The target was a type II toxin-antitoxin system HicA family toxin from Paenibacillus: MAACDPWKYTNVTGEVFRTLRSLAQKEGFHIPNAPSGEFSIRKGGMSLNFHYSWNQNNGGLTITCLKKPSLIGCPMVKGIADQILRQSGGRPA

Starting nanobody, numbered sequentially along its chain: QVQLQESGGGLVQAGGSLRLSCAASGSYDRILSVDWDRQAPGKQRELVATIFKGGLTMYADSVKGRFTISRDNAKNTVYLQMNSLKPEDTAVYYCNANVELPSGGQRDYWGQGTQVTVSS

A model of the two together, with the target as the first chain:
Amino acid sequence: MAACDPWKYTNVTGEVFRTLRSLAQKEGFHIPNAPSGEFSIRKGGMSLNFHYSWNQNNGGLTITCLKKPSLIGCPMVKGIADQILRQSGGRPA
Amino acid sequence: QVQLQESGGGLVQAGGSLRLSCAASGSYDRILSVDWDRQAPGKQRELVATIFKGGLTMYADSVKGRFTISRDNAKNTVYLQMNSLKPEDTAVYYCNANVELPSGGQRDYWGQGTQVTVSS
Repeated sequence: MAACDPWKYTNVTGEVFRTLRSLAQKEGFHIPNAPSGEFSIRKGGMSLNFHYSWNQNNGGLTITCLKKPSLIGCPMVKGIADQILRQSGGRPA
Repeated sequence: QVQLQESGGGLVQAGGSLRLSCAASGSYDRILSVDWDRQAPGKQRELVATIFKGGLTMYADSVKGRFTISRDNAKNTVYLQMNSLKPEDTAVYYCNANVELPSGGQRDYWGQGTQVTVSS
């Protein structure tokens, strides 16, 4: 069902999640202020759609790419997620 | 509307470097992302790198660690720094800008392409 395997991150504290949302907003994406939800990145009239699930108790965050254009590979999309997570203070699991 | 002009292509020996430029004119502040694509003869067009308006980047696995996309907003120009070039990097390189329209829709604009040839 998902376009890519889920990506997992650690050290996602409340401060890290707030920073993550702020960085995403600078890029034009809107991540909900909630422990889980969906968001989209628009590209060329098409969308990359994501689901996230954040365990505030242990700092675990899972991001799943639900839809992507065929021209954009999963490693390429993971690069976006890794980058924004690293900038916010998260770490790949 | 946006017009794009690529430059910086040429012939270079393997292991060398080139910097491509994509100069934008028009509504630069409405650009949401700029891509570099490439197409070698007989092959499908490949997305090489993207820079989003906030500075996030993404790269194809084949170029990660060797290519760097960057932007100079004062010059309305996006760059692709290509290091450690290999013969398989030989292609026509195109820049593409995804632009937000006043209506809230989006439109893509393409440059004419610039040839990069890497000799062994």

All structures and changes in binding described here were computed predictions, and none was measured.

Trial 1 made the mutation Phe52Leu in the binder's CDR2, where the phenylalanine ring lay against target Ile41 and Ile80. The change was expected to hurt binding, so the starting design remained the running best. The variant could not be placed reliably on the target, perhaps because leucine covered too little of the two isoleucines.

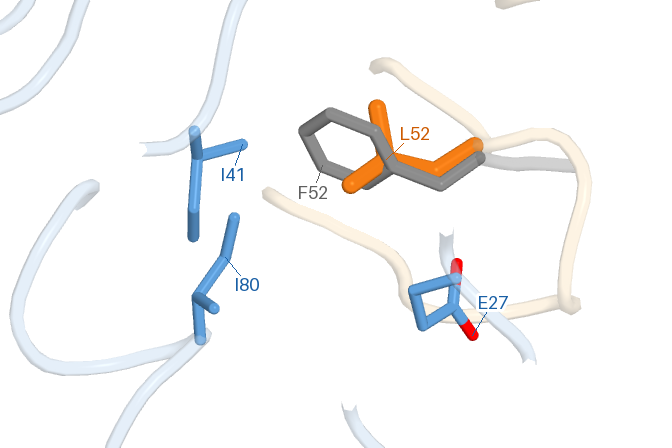
Phe52Leu, with the old side chain in gray, the new one in orange, and target Glu27, Ile41 and Ile80 in blue. Here and below, any dashes link polar atoms that lie close in one sampled model; a bond that most other predictions lack is treated as absent in the text.

Trial 2 paired Phe52Trp, at the same hydrophobic patch, with Tyr59Phe, at a CDR2 residue that only grazed target Met76. Together they were expected to help, and both entered the running best. Trp52 kept the isoleucine contacts and added a hydrogen bond to the backbone of target Arg42. Phe59 stayed peripheral, and binder Ser33 lost its hydrogen bond to target Lys43. Tryptophan's broad ring and NH donor offered a plausible explanation, although neither mutation was tested alone.

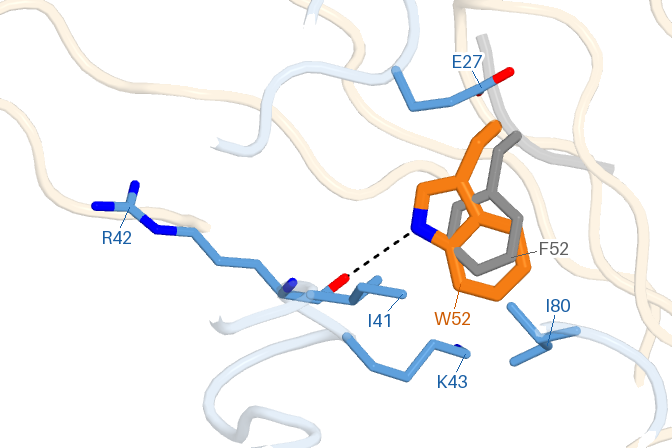
Phe52Trp beside target Ile41, Arg42, Lys43 and Ile80.

Trial 3 tested Leu56Thr in CDR2. The leucine made a backbone hydrogen bond to target Glu27 and nestled among target Glu27, Phe29, Ile80 and Gln83. Threonine was expected to hurt badly. No dependable pose emerged, and a shorter, more polar side chain probably filled this largely nonpolar site poorly.

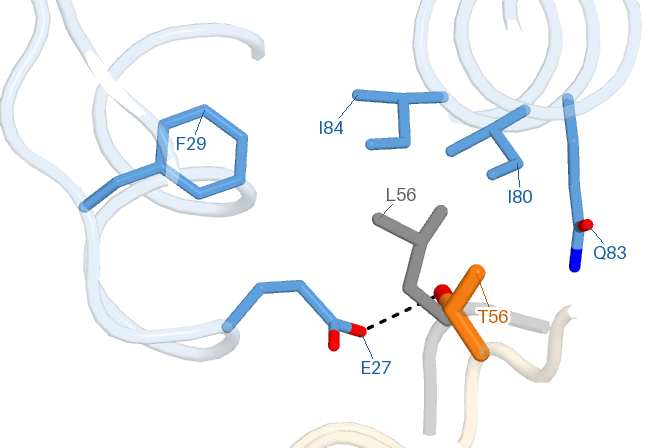
Leu56Thr among target Glu27, Phe29, Ile80 and Gln83.

Trial 4 combined Gly54Trp and Thr57Ala, at CDR2 residues whose backbones hydrogen-bonded to target Glu27 and Gln83, respectively. The pair was expected to hurt severely, and it left the binder's placement uncertain. A bulky ring in place of glycine may have crowded the target or distorted the loop, but the alanine could also have contributed.

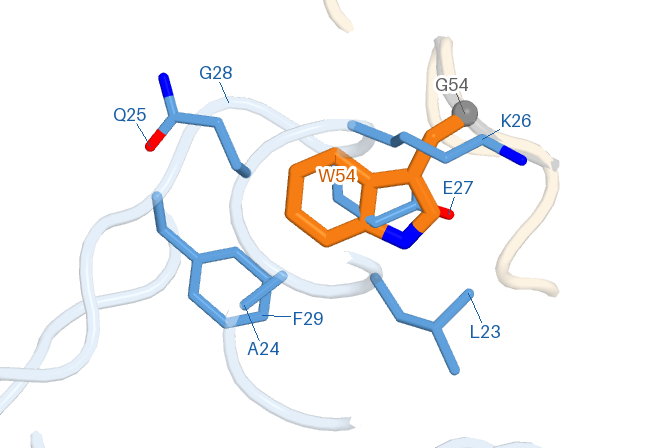
Gly54Trp laid onto the earlier design's pose, near target Lys26, Glu27, Gly28 and Phe29.

In trial 5, Trp52Glu replaced the ring that covered target Ile41 and Ile80 and bonded to the backbone of target Arg42. This was expected to hurt greatly. The complex could not be modelled with confidence, plausibly because a charged carboxylate made a poor partner for two hydrocarbon side chains.

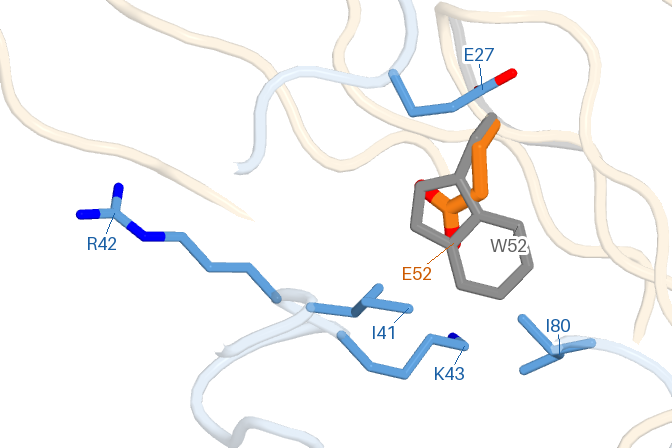
Trp52Glu laid onto the earlier design's pose, beside target Ile41, Arg42 and Ile80.

Trial 6 introduced Phe59Asn, where the ring brushed target Met76, and Gly104Ser, at a CDR3 position with no lasting target contact. These mutations were expected to hurt. Asn59 still brushed the methionine and Ser104 found no steady partner, so the contacts did not explain the result.

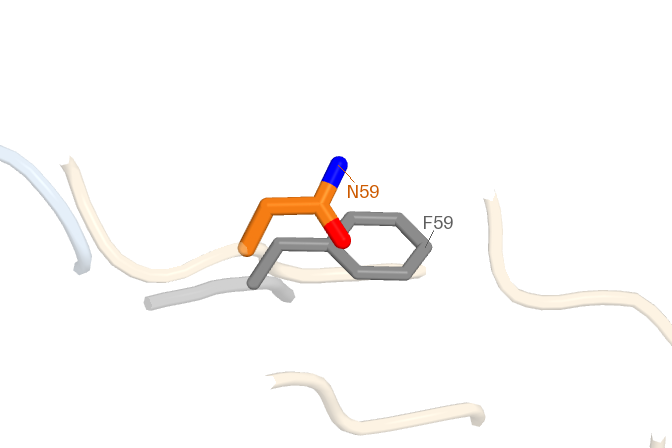
Phe59Asn, with no target residue close enough to be drawn.

Trial 7 altered CDR3 with Asn98Asp, Glu100Asp and Gln106His. Asn98 had rested on target Gly44, while Gln106 lay against target Arg42 and Glu100 just reached it. The combination was expected to help and became the running best. Asp98 and His106 each hydrogen-bonded to the backbone of target Gly44, and His106 sat against target Gly44 and Gly45. Asp100 had no steady contact, while binder Trp52 gained one with target Lys43. Glycines leave their backbone accessible, so a closer polar fit to this loop may have been responsible, though no single mutation could be credited.

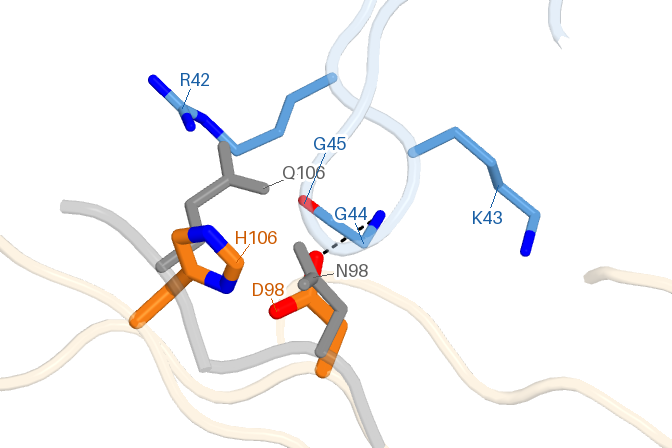
Gln106His and Asn98Asp beside target Arg42, Lys43, Gly44 and Gly45.

Trial 8 made Asp35Tyr in CDR1, where the aspartate formed a salt bridge with target Lys43. The substitution was expected to hurt a great deal, and it yielded no trustworthy pose. Tyrosine removed the lysine's charge partner and added bulk, either of which could have disrupted the fit.

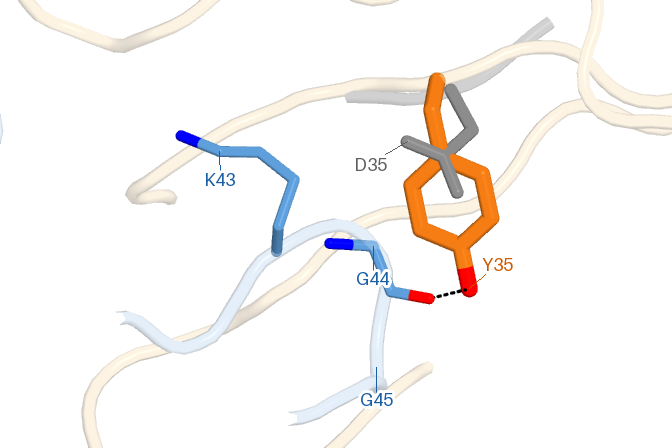
Asp35Tyr near target Lys43, Gly44 and Gly45.

Trial 9 joined Trp52Glu with Asp98Thr. Trp52 touched target Ile41, Lys43 and Ile80 and bonded to the backbone of target Arg42, while Asp98 bonded to that of target Gly44. Changing both was expected to hurt badly. No clear binding arrangement appeared. Trp52Glu had been very damaging alone and probably sufficed here, leaving the effect of Asp98Thr unknown.

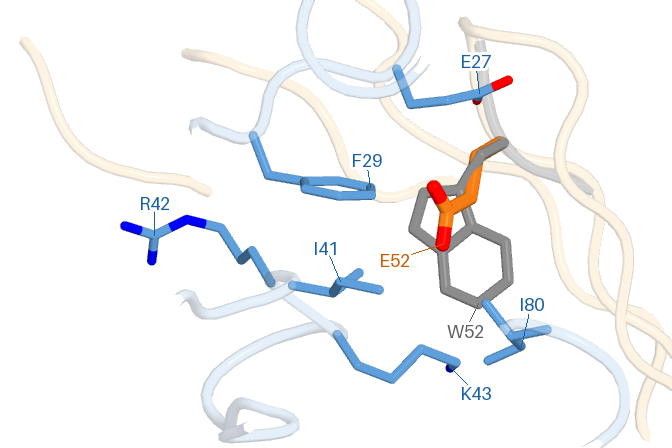
Trp52Glu laid onto the earlier design's pose, among target Ile41, Arg42, Lys43 and Ile80.

Trial 10 tested Asp35Glu, at the salt bridge to target Lys43, with Gly55Asp, at a CDR2 backbone hydrogen bond to target Glu27. The two were expected to hurt severely, and the variant had no reliable placement. Glutamate kept the charge but may have been too long, while Asp55 may have strained the loop or repelled target Glu27. The trial could not separate these possibilities.

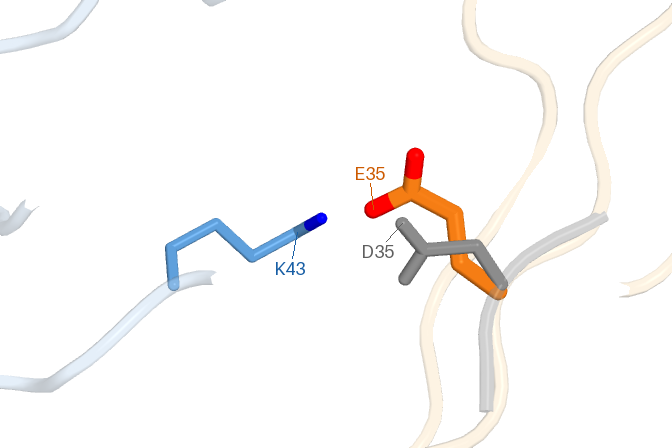
Asp35Glu laid onto the earlier design's pose, next to target Lys43.

Trial 11 combined Asp35Asn, Leu56Ile and Asp108Leu. Asp35 paired with target Lys43, Leu56 lay against target Glu27, Ile80 and Gln83, and Asp108 in CDR3 skimmed target Gly44. This set was expected to hurt greatly. With the pose in doubt, the lost charge at position 35 and the altered branching at position 56 were both reasonable suspects.

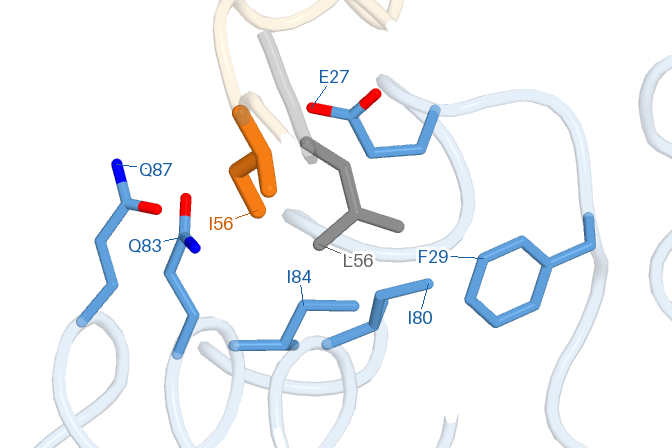
Leu56Ile among target Glu27, Phe29, Ile80, Gln83 and Ile84.

Trial 12 made Leu32His at a CDR1 residue that had only light contact with target Arg42. Histidine was expected to help, and it joined the running best. His32 lay against both target Gly28 and Arg42, and binder Met58 gained contact with target Lys43, although binder Asp98 and His106 lost their hold on target Gly44. The flat, polar ring may have fitted between the glycine and the arginine better than leucine did.

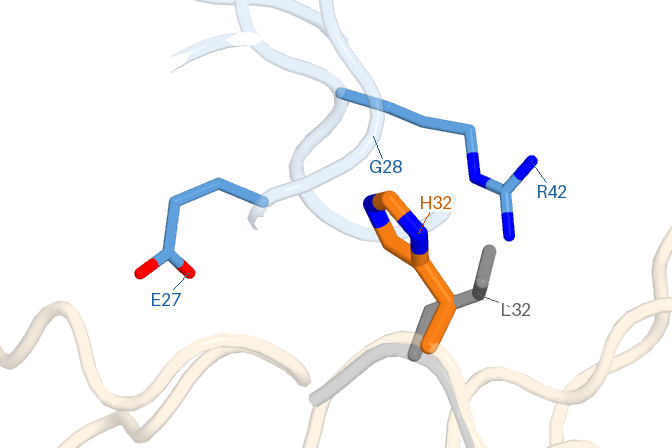
Leu32His beside target Glu27, Gly28 and Arg42.

In trial 13, His32Ile exchanged the ring touching target Gly28 and Arg42 for a branched hydrocarbon. It was expected to hurt. Ile32 kept only the arginine contact, which suggested that, like leucine, it lacked the shape to span both residues.

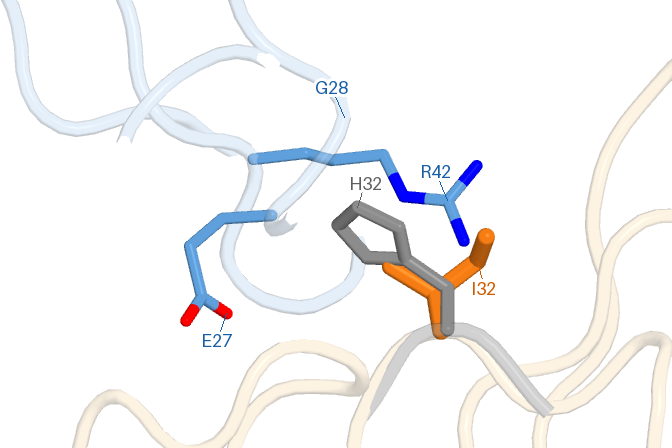
His32Ile near target Glu27, Gly28 and Arg42.

Trial 14 brought together Gly54Ser, Leu56Ile and Asp100Glu. The backbones of Gly54 and Leu56 bonded to target Glu27, the leucine also touched target Ile80 and Gln83, and Asp100 by now formed a salt bridge with target Arg42. The three were expected to hurt badly, and no convincing complex was predicted. Leu56Ile had now appeared in two strongly disfavored variants, hinting that shape mattered there, but it was never tested alone.

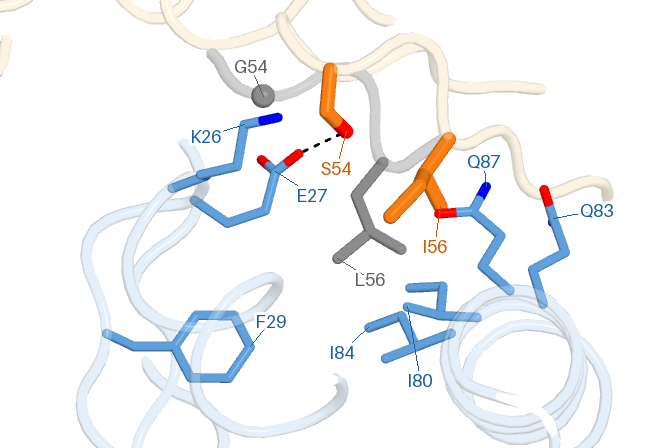
Leu56Ile and Gly54Ser near target Lys26, Glu27, Phe29, Ile80 and Gln83.

Trial 15 tested Thr57Ile, where the threonine hydrogen-bonded to target Gln83 through both backbone and side chain. The mutation was expected to make little difference and was not carried forward. Ile57 kept the backbone bond, suggesting that the hydroxyl was dispensable. Elsewhere, binder Leu47 gained contact with target Met76 and binder Asp98 with target Gly44, while binder His32 parted from target Gly28 and binder Met58 from target Lys43. These shifts may have offset one another.

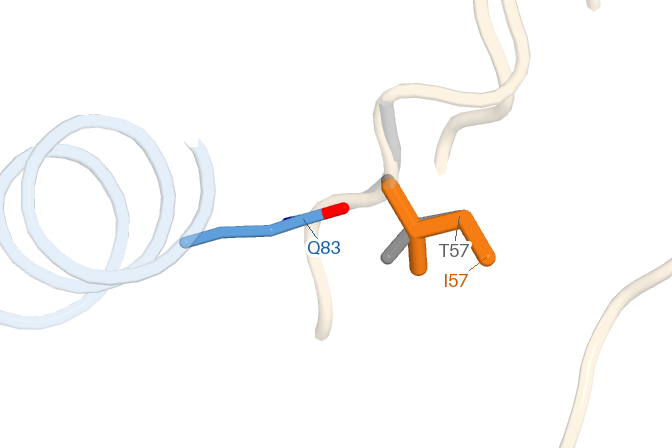
Thr57Ile next to target Gln83.

Trial 16 made His32Glu, placing an acid where the ring met target Gly28 and Arg42. This exchange was expected to hurt. Glu32 touched the arginine without forming a salt bridge and missed the glycine. Binder His106 moved from target Arg42 to Gly45, and binder Asp98 gained contact with target Gly44. A flexible acid apparently could not reproduce the ring's fit.

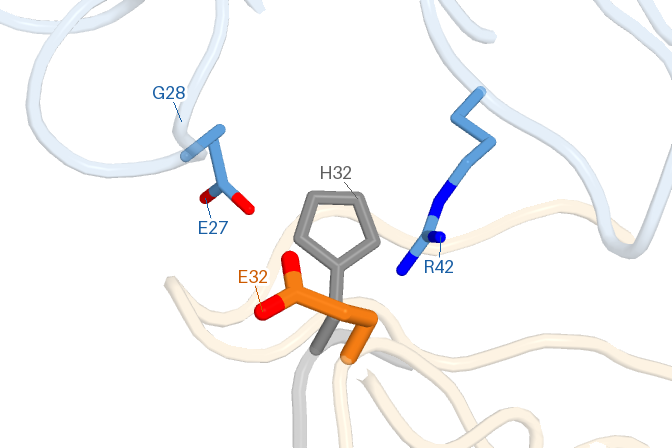
His32Glu beside target Glu27, Gly28 and Arg42.

In trial 17, Leu56Gly removed the side chain lying against target Glu27, Ile80 and Gln83. Its removal was expected to hurt severely, and the binder's position became uncertain. Glycine could in principle still make the backbone hydrogen bond, so the result pointed to the importance of leucine's packing.

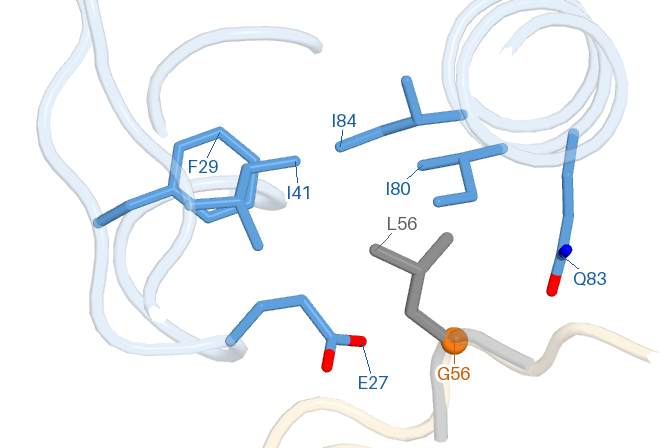
Leu56Gly laid onto the earlier design's pose, among target Glu27, Phe29, Ile80 and Gln83.

Trial 18 changed CDR2 with Trp52Leu, Lys53Tyr and Leu56Val. Trp52 engaged target Ile41, Arg42, Lys43 and Ile80, Lys53 leaned on target Glu27, and Leu56 met target Glu27, Ile80 and Gln83. Together the mutations were expected to hurt greatly. No reliable pose was found. Shrinking two central hydrophobic residues was a likely cause, and the tyrosine's share remained unknown.

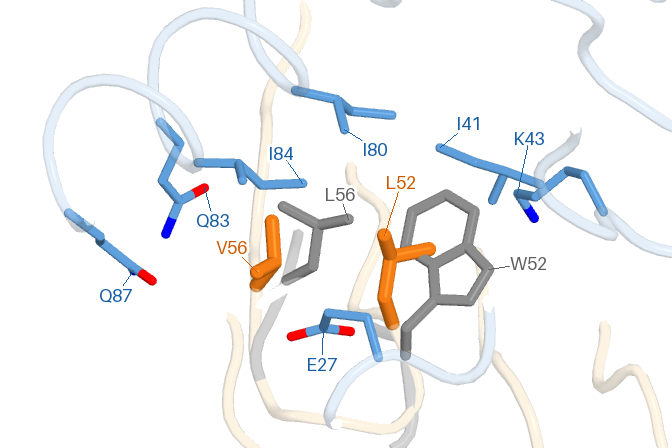
Leu56Val and Trp52Leu among target Glu27, Ile41, Lys43, Ile80 and Gln83.

Trial 19 tested His32Asp, putting a shorter acid at the contact with target Gly28 and Arg42. Aspartate was expected to hurt. It lay against the arginine and formed a salt bridge with it, but did not reach the glycine. Binder Lys53 lost contact with target Glu27 and binder Met58 with target Lys43, while framework residues Leu47 and Asp61 gained target Met76 and Pro75, respectively. The new charge pair seemingly did not make up for histidine's fit.

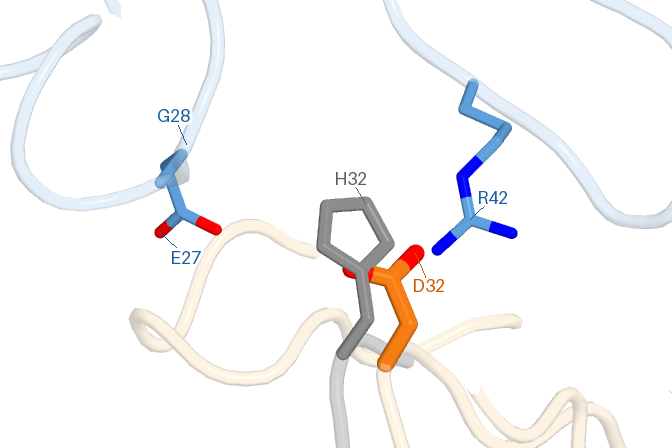
His32Asp near target Glu27, Gly28 and Arg42.

The overall best design came from trial 12 and carried Leu32His, Phe52Trp, Tyr59Phe, Asn98Asp, Glu100Asp and Gln106His. Relative to the start, these mutations were together expected to help binding greatly, and the interface was modelled with confidence.

Final sequence: QVQLQESGGGLVQAGGSLRLSCAASGSYDRIHSVDWDRQAPGKQRELVATIWKGGLTMFADSVKGRFTISRDNAKNTVYLQMNSLKPEDTAVYYCNADVDLPSGGHRDYWGQGTQVTVSS

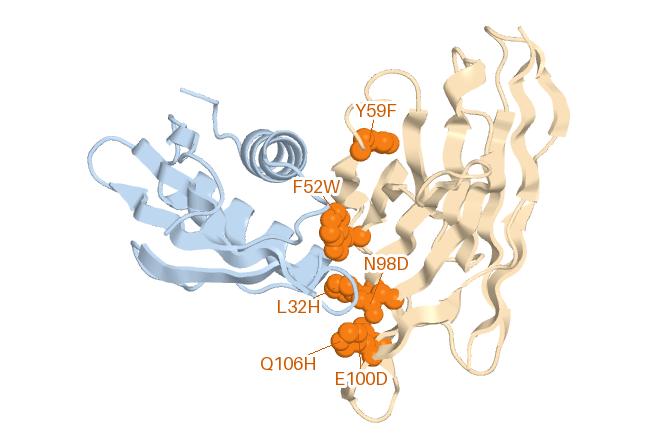
The whole final complex, with the target in pale blue, the binder in pale orange and the side chains that differ from the start as orange spheres.

The predictions favored a binder whose CDR2 covered the hydrophobic surface around target Ile41 and Ile80. That meant a large aromatic at binder position 52, where tryptophan also bonded to the target's backbone, and leucine at 56. Met58, which was never varied, extended the coverage to target Ile72 and Met76. The backbone of binder residues 54 to 57 held target Glu27 and Gln83. Position 57 accepted threonine or isoleucine, whereas Gly54 and Gly55 seemed best left alone, although they were only changed alongside other residues.

Around this core, the predictions favored aspartate at binder position 35, opposite target Lys43, and histidine over aliphatic or acidic residues at 32. Asp98, Asp100 and His106 were favored as a group and gathered around target Arg42 in the final model. The changes to avoid were a smaller or acidic side chain at 52, a shorter one at 56, and probably any replacement of Asp35 or rebranching of Leu56, since even combinations of conservative mutations involving these sites were expected to hurt badly.